# Nanobody changes against a DUF309 domain protein, round by round

The surface this nanobody covers is made of helix and loop stretches plus the target's tail. It is mixed in character: proline, alanine and isoleucine offer greasy patches, while acidic and basic side chains sit close by. A good binder has to serve both. The target is a DUF309 domain-containing protein from the Cyanobacteriota/Melainabacteria group, and the sequence shown may be only one domain of it. No laboratory data stand behind this account: the structures and the binding effects are all computational predictions.

Target sequence: MTATLPSNLQDDFLKGIHEFNAREFFECHETLEHVWQEYRQDDRELIQGIIQISVGYYHLLRKNSVGALKLLKRGLWRVEKFAPIYFDLDLSPFIANVSEDVRTTELIEHPPASELRIPRIGFISPSPHC

Starting nanobody: QVQLVESGGGLVQPGGSLRLSCAASGFTGPPDWAYWVRQAPGKGPEWLSHMTPSIGLIKYTDSVKGRFTISRDNAKNTLYLQMNSLKPDDTAVYYCVAGQVELGYTSYWGQGTQVTVSS

Modelled complex:
């Protein structure tokens, strides 16, 4: 169920995830595009989905809601294929929270940041029972 | 305060069936994501099944696909795992994990229920 990236790409992948979680969405897109270009396995689709969601939030916060909505939906469609856990990421909370922002953006044409979840991408935690 | 409580585990013979329940409290409505995890002796955790109702997503790992079914009863705030055609390799502690958008992105874990499949 869970896969990991090759060690030569792991640091850049982690950097991209941390950039997303710091809401540095343009930087996240650049970092993860590099990883996506170098990583040629079919499951790179997950990386592409995260890139699309990052660019979607970049545009949403700049009040381009139509373009943002398309990217969030397209990226979500890619990411959901890898739920719940992939590349050590816990994708289920992320998917649910992005889905809520899609719904908010469909109801409020230019939602202010205070109405958006803009979730972090979490890594799997050790079971509290280990 | 959020609490998940699993029940329905026990001893069953190979080929048998069990239905696990996960009662959720402290949520303001149904969970927005949920999954079942098991941990067998001497093995790492295995994420078995996943549900994200808002987008209609239900998935299973290959080892349980066709034998296990995740479902929910929103009126009771209860998640279920129906386990059919049980094998000795299914012996494990089974955990319910769930969360809700209104509570952030935190996934909450139950305390687990033991399932033992043995002759």
């Amino acid at each position: 169920m869970t896969a990991t990236l090759p060690s030569n790409l792991q640091d850049d992948f982690l950097k991209g995830i941390h950039e997303f979680n710091a809401r540095e969405f343009f930087e996240c897109h650049e970092t993860l595009e590099h990883v996506w270009q170098e990583y040629r396995q079919d499951d790179r689709e997950l990386i592409q989905g995260i890139i699309q969601i990052s660019v979607g939030y970049y545009h949403l916060l700049r009040k381009n809601s139509v373009g943002a909505l398309k990217l969030l939906k397209r990226g979500l469609w890619r990411v959901e294929k890898f739920a719940p856990i992939y590349f050590d990421l816990d994708l289920s909370p992320f998917i649910a929270n992005v889905s809520e922002d899609v719904r908010t953006t469909e109801l409020i044409e230019h939602p202010p940041a205070s109405e958006l979840r803009i979730p972090r991408i979490g890594f799997i935690s050790p079971s509290p029972h280990c | 305060q959020v609490q998940l409580v699993e029940s329905g585990g026990g001893l069953v013979q190979p080929g048998g069936s069990l239905r696990l329940s996960c009662a959720a409290s402290g949520f303001t409505g149904p969970p927005d994501w949920a999954y079942w995890v098991r941990q067998a002796p001497g093995k790492g955790p295995e994420w078995l099944s996943h549900m994200t109702p808002s987008i209609g997503l239900i998935k299973y790992t290959d080892s349980v696909k066709g034998r296990f079914t995740i479902s929910r009863d929103n009126a009771k705030n209860t998640l279920y795992l129906q386990m059919n055609s049980l094998k000795p390799d299914d012996t494990a502690v089974y955990y319910c994990v769930a969360g809700q958008v209104e509570l952030g992105y935190t996934s909450y874990w139950g305390q687990g229920t033991q399932v033992t499949v043995s002759s």

Residues are numbered sequentially along each chain as shown, not by an antibody scheme. In the starting model, binder Trp33 and Tyr35 (CDR1) and His50 (CDR2) lay against the target between Ala83 and Ala96, with Tyr35 hydrogen-bonded to target Asp90. The Lys59 side chain (CDR2) reached the backbone of target Lys81 and Ala83. In CDR3, Val101 packed among target Ala96, Asn97, Glu100 and Arg117. Framework residues Trp109 and Gly110 met the tail, around Ser127 to His129. Each round below was compared with the reference, meaning the best design so far.

## Round 1: glutamine in place of Gly104

Gly104, in CDR3, has no side chain and only grazed target Asn97 and Arg117. The replacement was a longer, polar residue. The calculation put it level with the reference, which stayed unchanged. Gln104 still made only a light touch, on Asn97. Elsewhere, binder Trp109 gained contact with target Ile124 while Tyr95 lost His129. The new side chain probably found too little to hold on to.

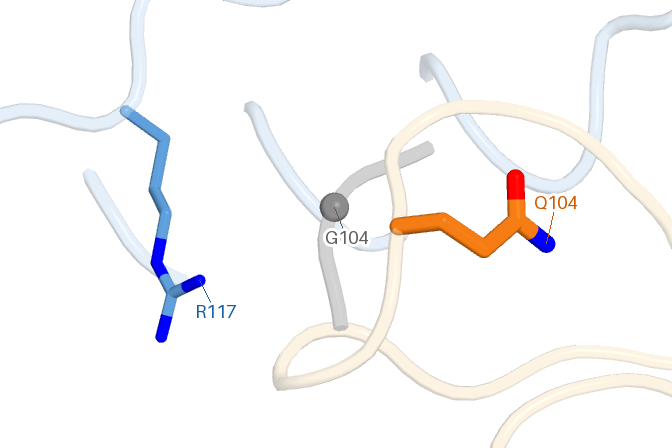
Glutamine in place of Gly104, near target Arg117: the old residue is gray, the new one orange and the target blue. In every panel, a dashed line is a polar contact in that particular model; the discussion ignores those that don't recur across predictions.

## Round 2: isoleucine in place of Thr52, proline in place of Thr106, leucine in place of Ser107

Thr52 (CDR2) brushed target Ile95. In CDR3, Thr106 had no lasting contact and Ser107 lightly touched target Asp90 and Pro93. All three were replaced together. The trio scored far below the reference and was dropped. The model gave no reliable placement for the new side chains, so their contacts cannot be read. Proline restricts the backbone, which may have disturbed the loop, but the three effects cannot be separated.

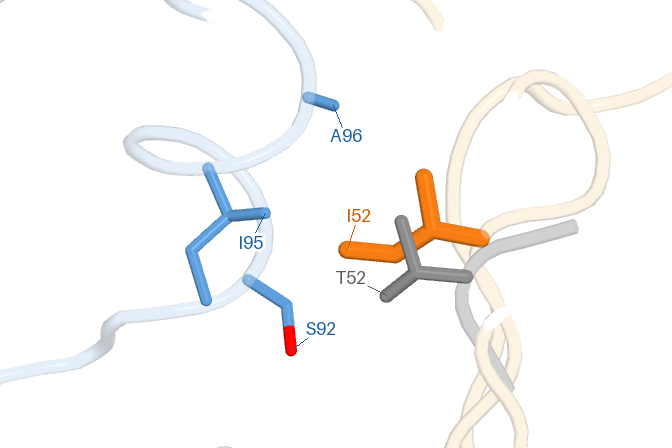
Isoleucine in place of Thr52, with target Ser92, Ile95 and Ala96.

## Round 3: glutamine in place of Tyr105

Tyr105, in CDR3, packed on target Arg120. The replacement exchanged a large aromatic ring for a smaller, fully polar side chain. It was predicted to bind better, and Gln105 entered the reference. Gln105 kept its contact with Arg120, added Pro119, and its side chain formed a hydrogen bond to the backbone of Arg120. That extra polar contact is the likely source of the gain.

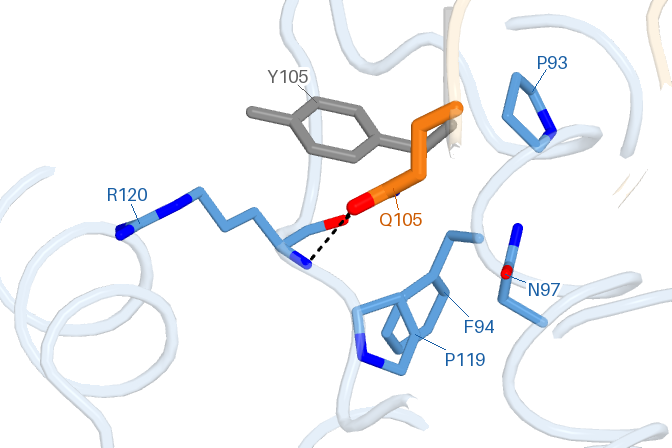
Glutamine in place of Tyr105, with target Pro93, Phe94, Asn97, Pro119 and Arg120.

## Round 4: arginine in place of Trp33, aspartate in place of Tyr35, valine in place of Thr52

Trp33 packed on target Ser92, Pro93 and Ala96. Tyr35 sat against Pro84 and Ser92 and hydrogen-bonded to Asp90, and Thr52 skimmed Ser92, Ile95 and Ala96. With all three replaced, predicted affinity was far lower, and the reference held. The modelled pose was too uncertain to yield new contacts. One plausible problem is charge: Asp35 would bring a negative side chain to a spot beside the target's own Asp90.

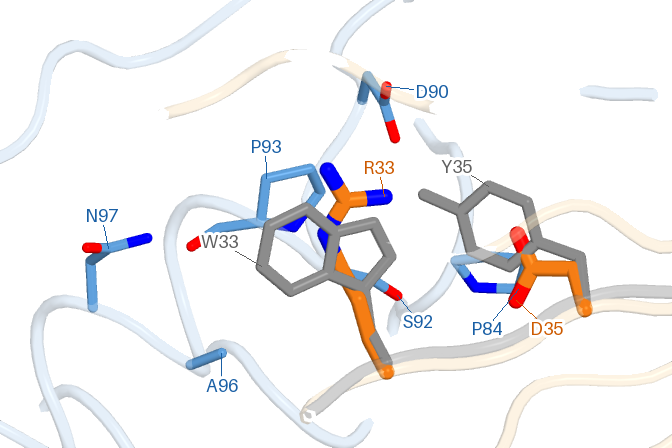
Arginine in place of Trp33 and aspartate in place of Tyr35, laid onto the earlier design's pose, with target Pro84, Asp90, Ser92, Pro93, Ala96 and Asn97.

## Round 5: phenylalanine in place of Asp32, valine in place of Ser107

Asp32, in CDR1, lightly touched target Ala96, and Ser107 did the same with Asp90 and Pro93. The pair was strongly disfavored by the calculation, so neither was kept. Phe32 found no lasting partner, and Val107 touched the same two residues as lightly as serine had. Binder Trp47 and Gln105 even gained contacts, with Pro84 and Pro93. The contacts do not account for so large a drop.

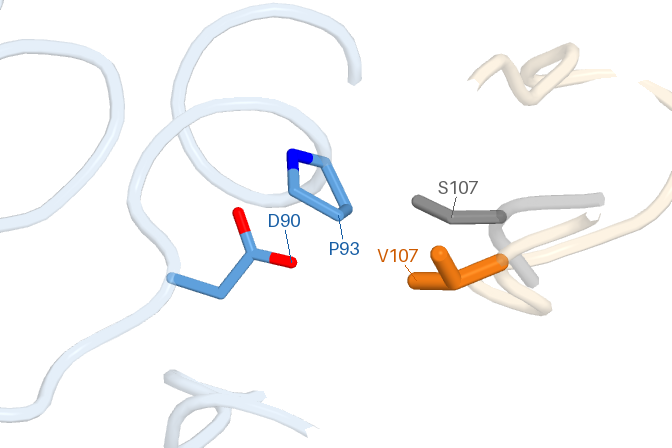
Valine in place of Ser107, with target Asp90 and Pro93.

## Round 6: tryptophan in place of Lys59, tryptophan in place of Glu102

The Lys59 side chain hydrogen-bonded to the backbone of target Lys81 and Ala83, while Glu102 (CDR3) only grazed Arg117. Two large aromatic residues took their places. The predicted effect was strongly negative, and the reference did not change. Trp59 packed on Pro84 and Trp102 on Arg117, so both gained surface contact. The loss of lysine's hydrogen bonds is a likely part of the cost, though the pair was never split.

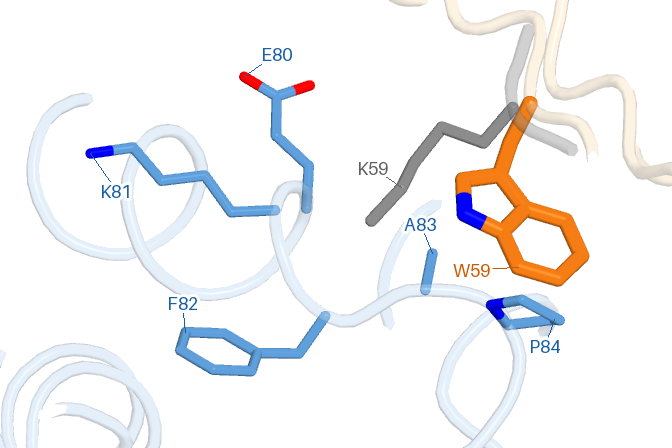
Tryptophan in place of Lys59, with target Glu80, Lys81, Phe82, Ala83 and Pro84.

## Round 7: phenylalanine in place of Tyr35, isoleucine in place of Val101

Tyr35 packed on target Pro84 and Ser92 and hydrogen-bonded to Asp90. Val101 packed on Ala96, Asn97 and Arg117, and its backbone hydrogen-bonded to Arg117. This pair scored below the reference and was set aside. Phe35 kept the packing but lost the hydrogen bond to Asp90, although binder Ser107 picked one up. Ile101 reached Glu100 as well, but the backbone bond to Arg117 was gone. Fewer polar contacts may explain the result, with the blame unassigned between the two.

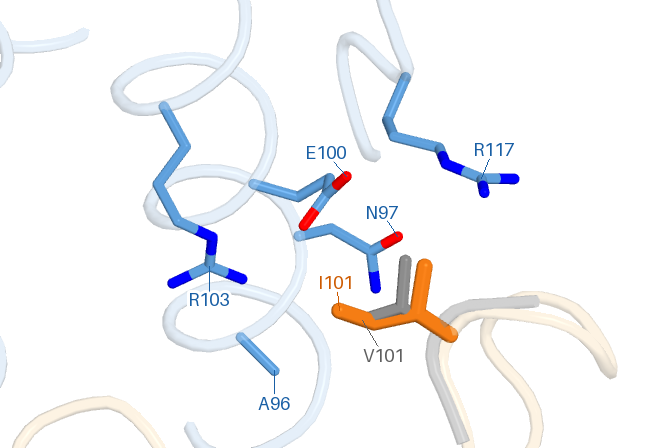
Isoleucine in place of Val101, with target Ala96, Asn97, Glu100, Arg103 and Arg117.

## Round 8: leucine in place of Ser54

Ser54, in CDR2, made light contact with target Ala96 and Ser99. Leucine, larger and greasy, was tried there alone. It was predicted to bind worse, and serine stayed. Leu54 had no steady contact with the target in this model, so its nonpolar surface probably went unused.

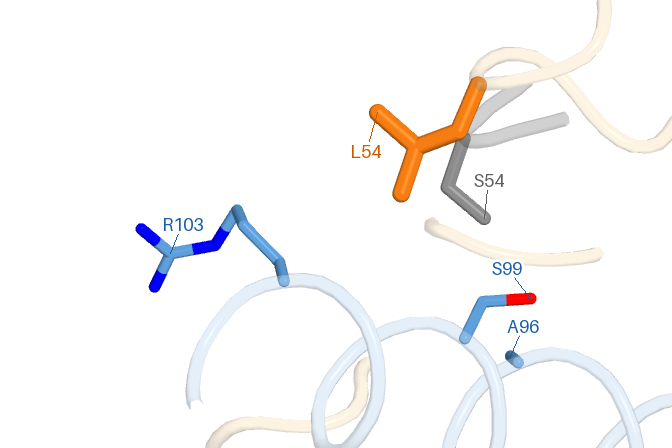
Leucine in place of Ser54, with target Ala96, Ser99 and Arg103.

## Round 9: threonine in place of Val101

Val101 still packed on target Ala96, Asn97 and Arg117, with its backbone bonded to Arg117. Threonine is similar in size but carries a hydroxyl group. The predicted effect was neutral, and valine remained in the reference. Thr101 kept Ala96, Asn97 and the backbone hydrogen bond, losing only the packing on Arg117. So similar a set of contacts fits so small a change.

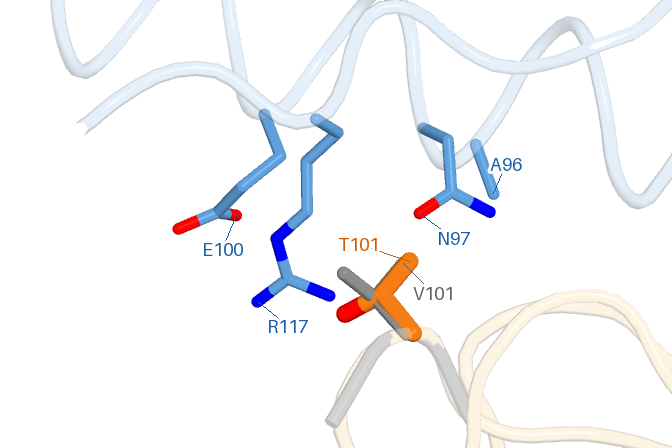
Threonine in place of Val101, with target Ala96, Asn97, Glu100 and Arg117.

## Round 10: histidine in place of Ser107

Ser107 lightly touched target Asp90 and Pro93. Histidine, bigger and still polar, replaced it alone. It scored level with the reference, which kept serine. His107 packed on both residues and hydrogen-bonded to Asp90. Meanwhile binder Tyr35 lost its own hydrogen bond to Asp90, and Gln105 exchanged its packing on Arg120 for Pro93. The new contacts were probably offset by those losses.

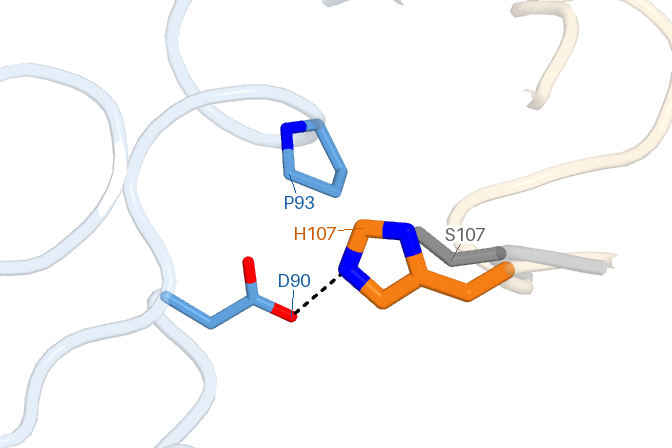
Histidine in place of Ser107, with target Asp90 and Pro93.

## Round 11: isoleucine in place of Thr52, tyrosine in place of Gln105, asparagine in place of Ser107

Thr52 skimmed target Ser92, Ile95 and Ala96, Gln105 held Pro119 and Arg120, and Ser107 brushed Asp90 and Pro93. The three replacements, one of them restoring the original Tyr105, were heavily disfavored by the calculation. None was carried forward. On paper the contacts grew: Ile52 packed on all three neighbors, Tyr105 added Pro93 and kept the bond to the Arg120 backbone, and Asn107 hydrogen-bonded to Asp90. They do not explain the fall.

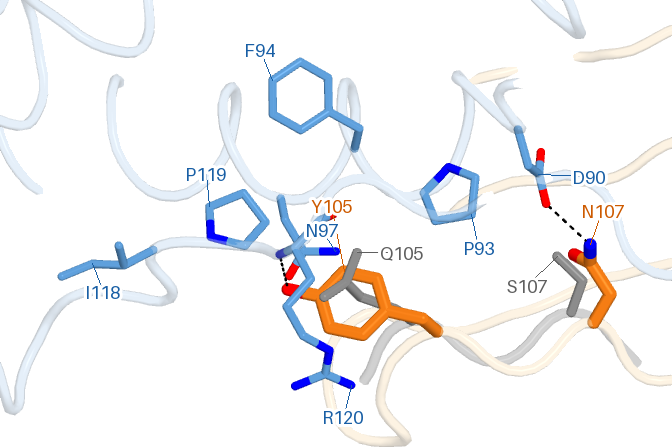
Tyrosine in place of Gln105 and asparagine in place of Ser107, with target Asp90, Pro93, Phe94, Asn97, Ile118, Pro119 and Arg120.

## Round 12: methionine in place of Gln105, phenylalanine in place of Ser107

Gln105 packed on target Pro119 and Arg120 and bonded to the Arg120 backbone, and Ser107 lay lightly against Asp90 and Pro93. Two nonpolar side chains replaced them. Predicted affinity fell a long way, and both were rejected. The model could not place either one dependably. Methionine's side chain cannot supply glutamine's hydrogen bond, which may have contributed.

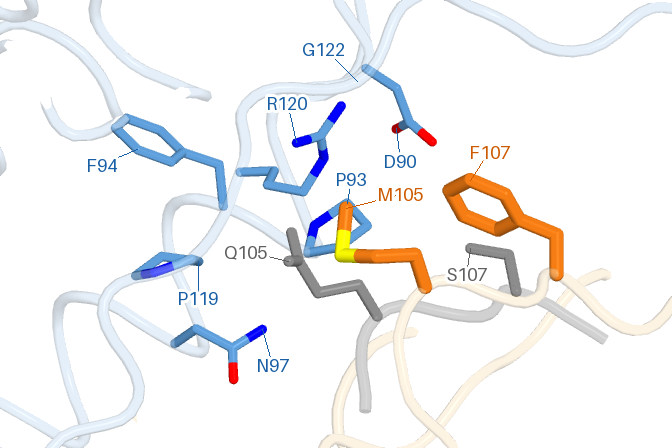
Methionine in place of Gln105 and phenylalanine in place of Ser107, with target Asp90, Pro93, Phe94, Asn97, Pro119, Arg120 and Gly122.

## Round 13: glutamate in place of Asp32, leucine in place of Glu102

Asp32 grazed target Ala96 and Glu102 grazed Arg117. The first replacement kept the negative charge and lengthened the side chain, while the second removed a charge. Together they were predicted to bind worse, so the reference stood. Both new residues touched the same neighbors just as lightly as before. The contacts offer no explanation.

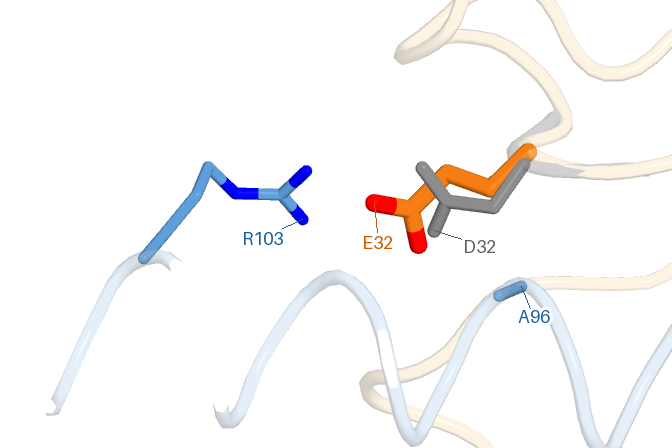
Glutamate in place of Asp32, with target Ala96 and Arg103.

## Round 14: serine in place of Glu102

Glu102 was again only brushing target Arg117. Serine, small and uncharged, was tested there by itself. The calculation saw no real difference, and glutamate stayed. Ser102 made the same faint contact, which suggests that the charge at this position was doing little.

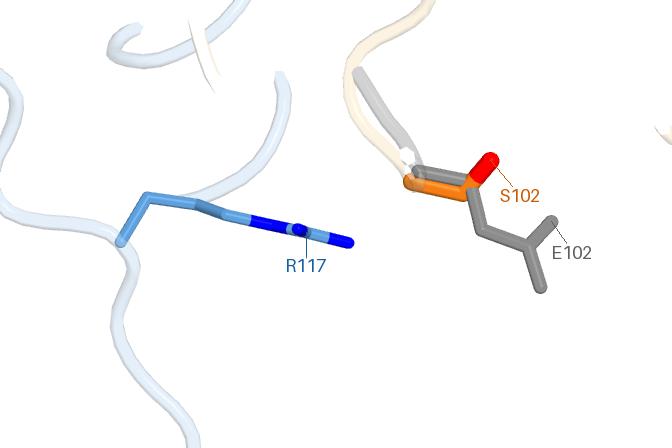
Serine in place of Glu102, near target Arg117.

## Round 15: methionine in place of Ser107

Ser107 touched target Asp90 and Pro93 lightly. Methionine, long and nonpolar, was the only replacement. It scored far below the reference and was discarded. Met107 made the same faint contacts as serine, so they do not show where the loss came from. A nonpolar side chain next to charged Asp90 is a possible mismatch.

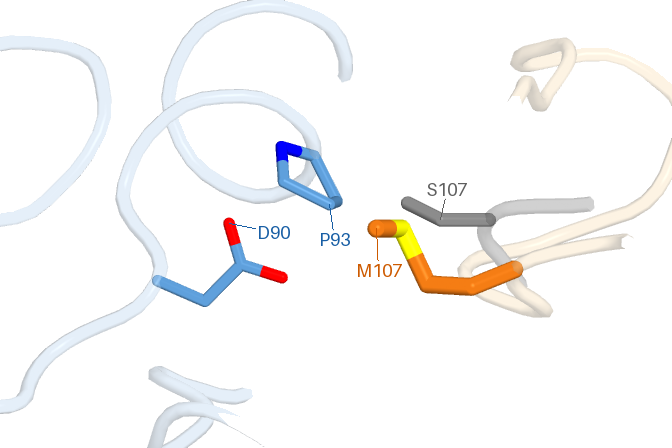
Methionine in place of Ser107, with target Asp90 and Pro93.

## Round 16: arginine in place of Tyr35, leucine in place of Ser54, serine in place of Glu102

Tyr35 packed on target Pro84 and Ser92 and hydrogen-bonded to Asp90, Ser54 lightly touched Ala96 and Ser99, and Glu102 grazed Arg117. The trio was favored by the calculation, and all three joined Gln105 in the reference. Arg35 formed a salt bridge with Asp90 and still packed on Pro84. Leu54 now packed on Ser99, and Ser102 touched Arg117 as faintly as before. The opposite charges of Arg35 and Asp90 are a likely contributor, but the three were not tested apart in this setting.

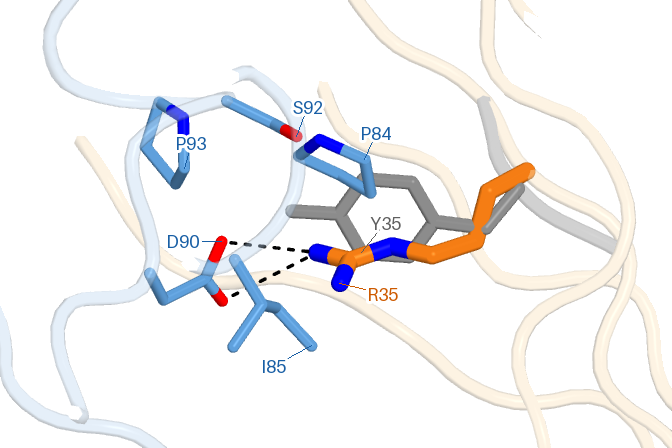
Arginine in place of Tyr35, with target Pro84, Ile85, Asp90, Ser92 and Pro93.

## Round 17: glutamate in place of Val101, histidine in place of Ser107

Val101 packed on target Ala96, Asn97 and Arg117, with its backbone bonded to Arg117, and Ser107 brushed Asp90 and Pro93. The pair scored above the reference, and both were carried forward. Glu101 hydrogen-bonded to Asn97 and packed on Asn97 and Arg117. His107 hydrogen-bonded to Asp90 and packed on Pro93, and binder Asp32 formed a salt bridge with Arg117. More negative charge near Arg117 probably helped, although the pair was not separated.

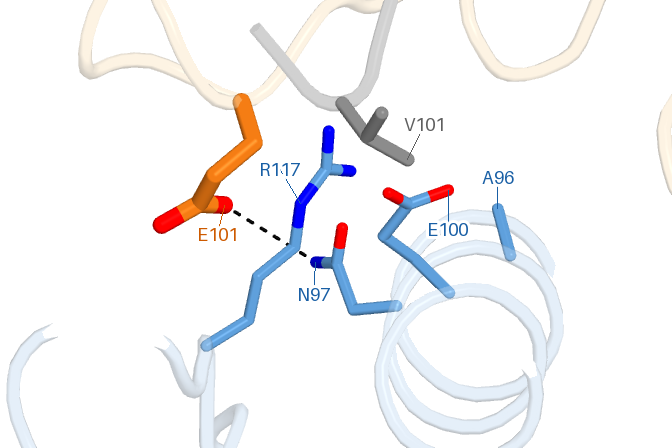
Glutamate in place of Val101, with target Ala96, Asn97, Glu100 and Arg117.

## Round 18: isoleucine in place of Thr52, serine in place of Ile55, methionine in place of Glu101

Thr52 packed on target Ala96, Ile55 (CDR2) lightly touched Glu80, Ile95 and Ser99, and Glu101 held Asn97 and Arg117. With all three replaced, the design was predicted to bind much worse, and the reference was kept. Ile52 packed more widely, on Ser92, Ile95 and Ala96, but Met101 lost the hydrogen bond to Asn97. Binder Pro45, Leu57 and Thr106 each lost a contact too. Losing glutamate's charge and hydrogen bond may be part of the cause.

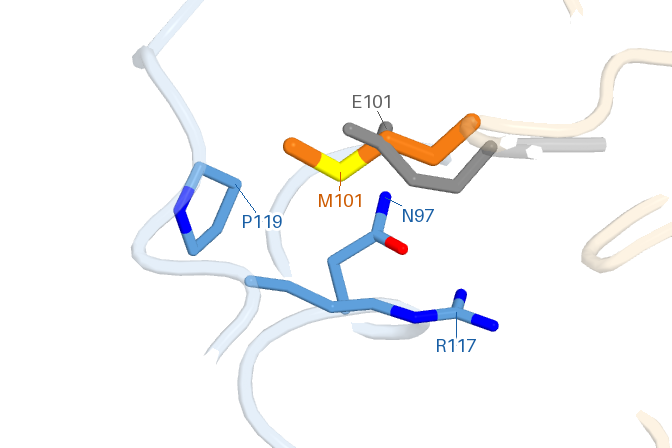
Methionine in place of Glu101, with target Asn97, Arg117 and Pro119.

## The design that came out on top

The best design overall was the reference from round 17. It carries Arg35, Leu54, Glu101, Ser102, Gln105 and His107, and its predicted affinity is far higher than that of the starting nanobody. The model is confident about its interface, though real binding remains untested.

Final nanobody: QVQLVESGGGLVQPGGSLRLSCAASGFTGPPDWARWVRQAPGKGPEWLSHMTPLIGLIKYTDSVKGRFTISRDNAKNTLYLQMNSLKPDDTAVYYCVAGQESLGQTHYWGQGTQVTVSS

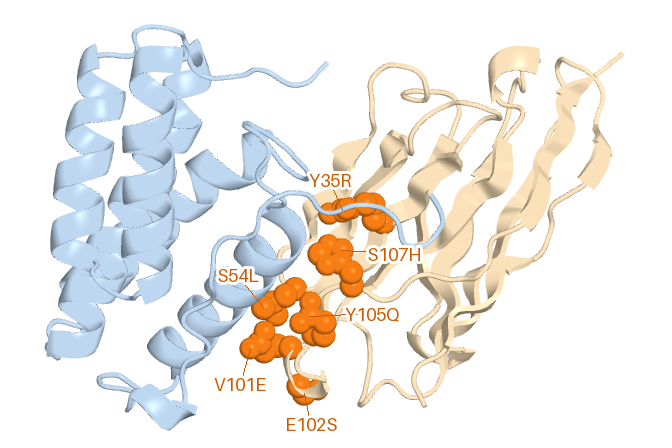
The whole final complex, with the target pale blue, the binder pale orange and the side chains that differ from the start shown as orange spheres.

## What this target wants from a binder

The predictions favor a binder that answers the target's charges while keeping its greasy contacts. Around target Asp90, the final model has Arg35 in a salt bridge and His107 in a hydrogen bond. Phenylalanine and aspartate at position 35 appeared only in losing combinations. At 107, histidine alone was neutral and methionine alone was strongly unfavorable. Valine, leucine and phenylalanine also lost, but always alongside other changes, as did asparagine, so a polar side chain there is no guarantee.

Near target Asn97 and Arg117, a polar or acidic residue at 101 looks suitable: threonine was neutral, and glutamate was part of a winning pair. Isoleucine and methionine there were seen only in losing groups. Position 102 matters less, since serine matched glutamate, but the larger tryptophan and leucine came with losses. At 105, glutamine clearly beat tyrosine when tested alone, so a polar side chain able to bond to the backbone of target Arg120 is the safest lesson of the set.

In CDR2, Lys59 is worth keeping for its bonds to the target's backbone, and so is Thr52, because every combination that replaced it with isoleucine or valine lost heavily. Neither was tested alone. Leucine at 54 depends on its surroundings: it was unfavorable by itself, yet belonged to a winning trio in which it packed on target Ser99. Trp33 and the framework residues Trp47 and Trp109 supply aromatic packing against the target's prolines and are best left in place, although only Trp33 was ever changed, and only in a group.

What to avoid, on these predictions, is adding bulk or grease for its own sake. Several replacements gained contacts and still scored far lower, so a longer contact list is not evidence of a better binder.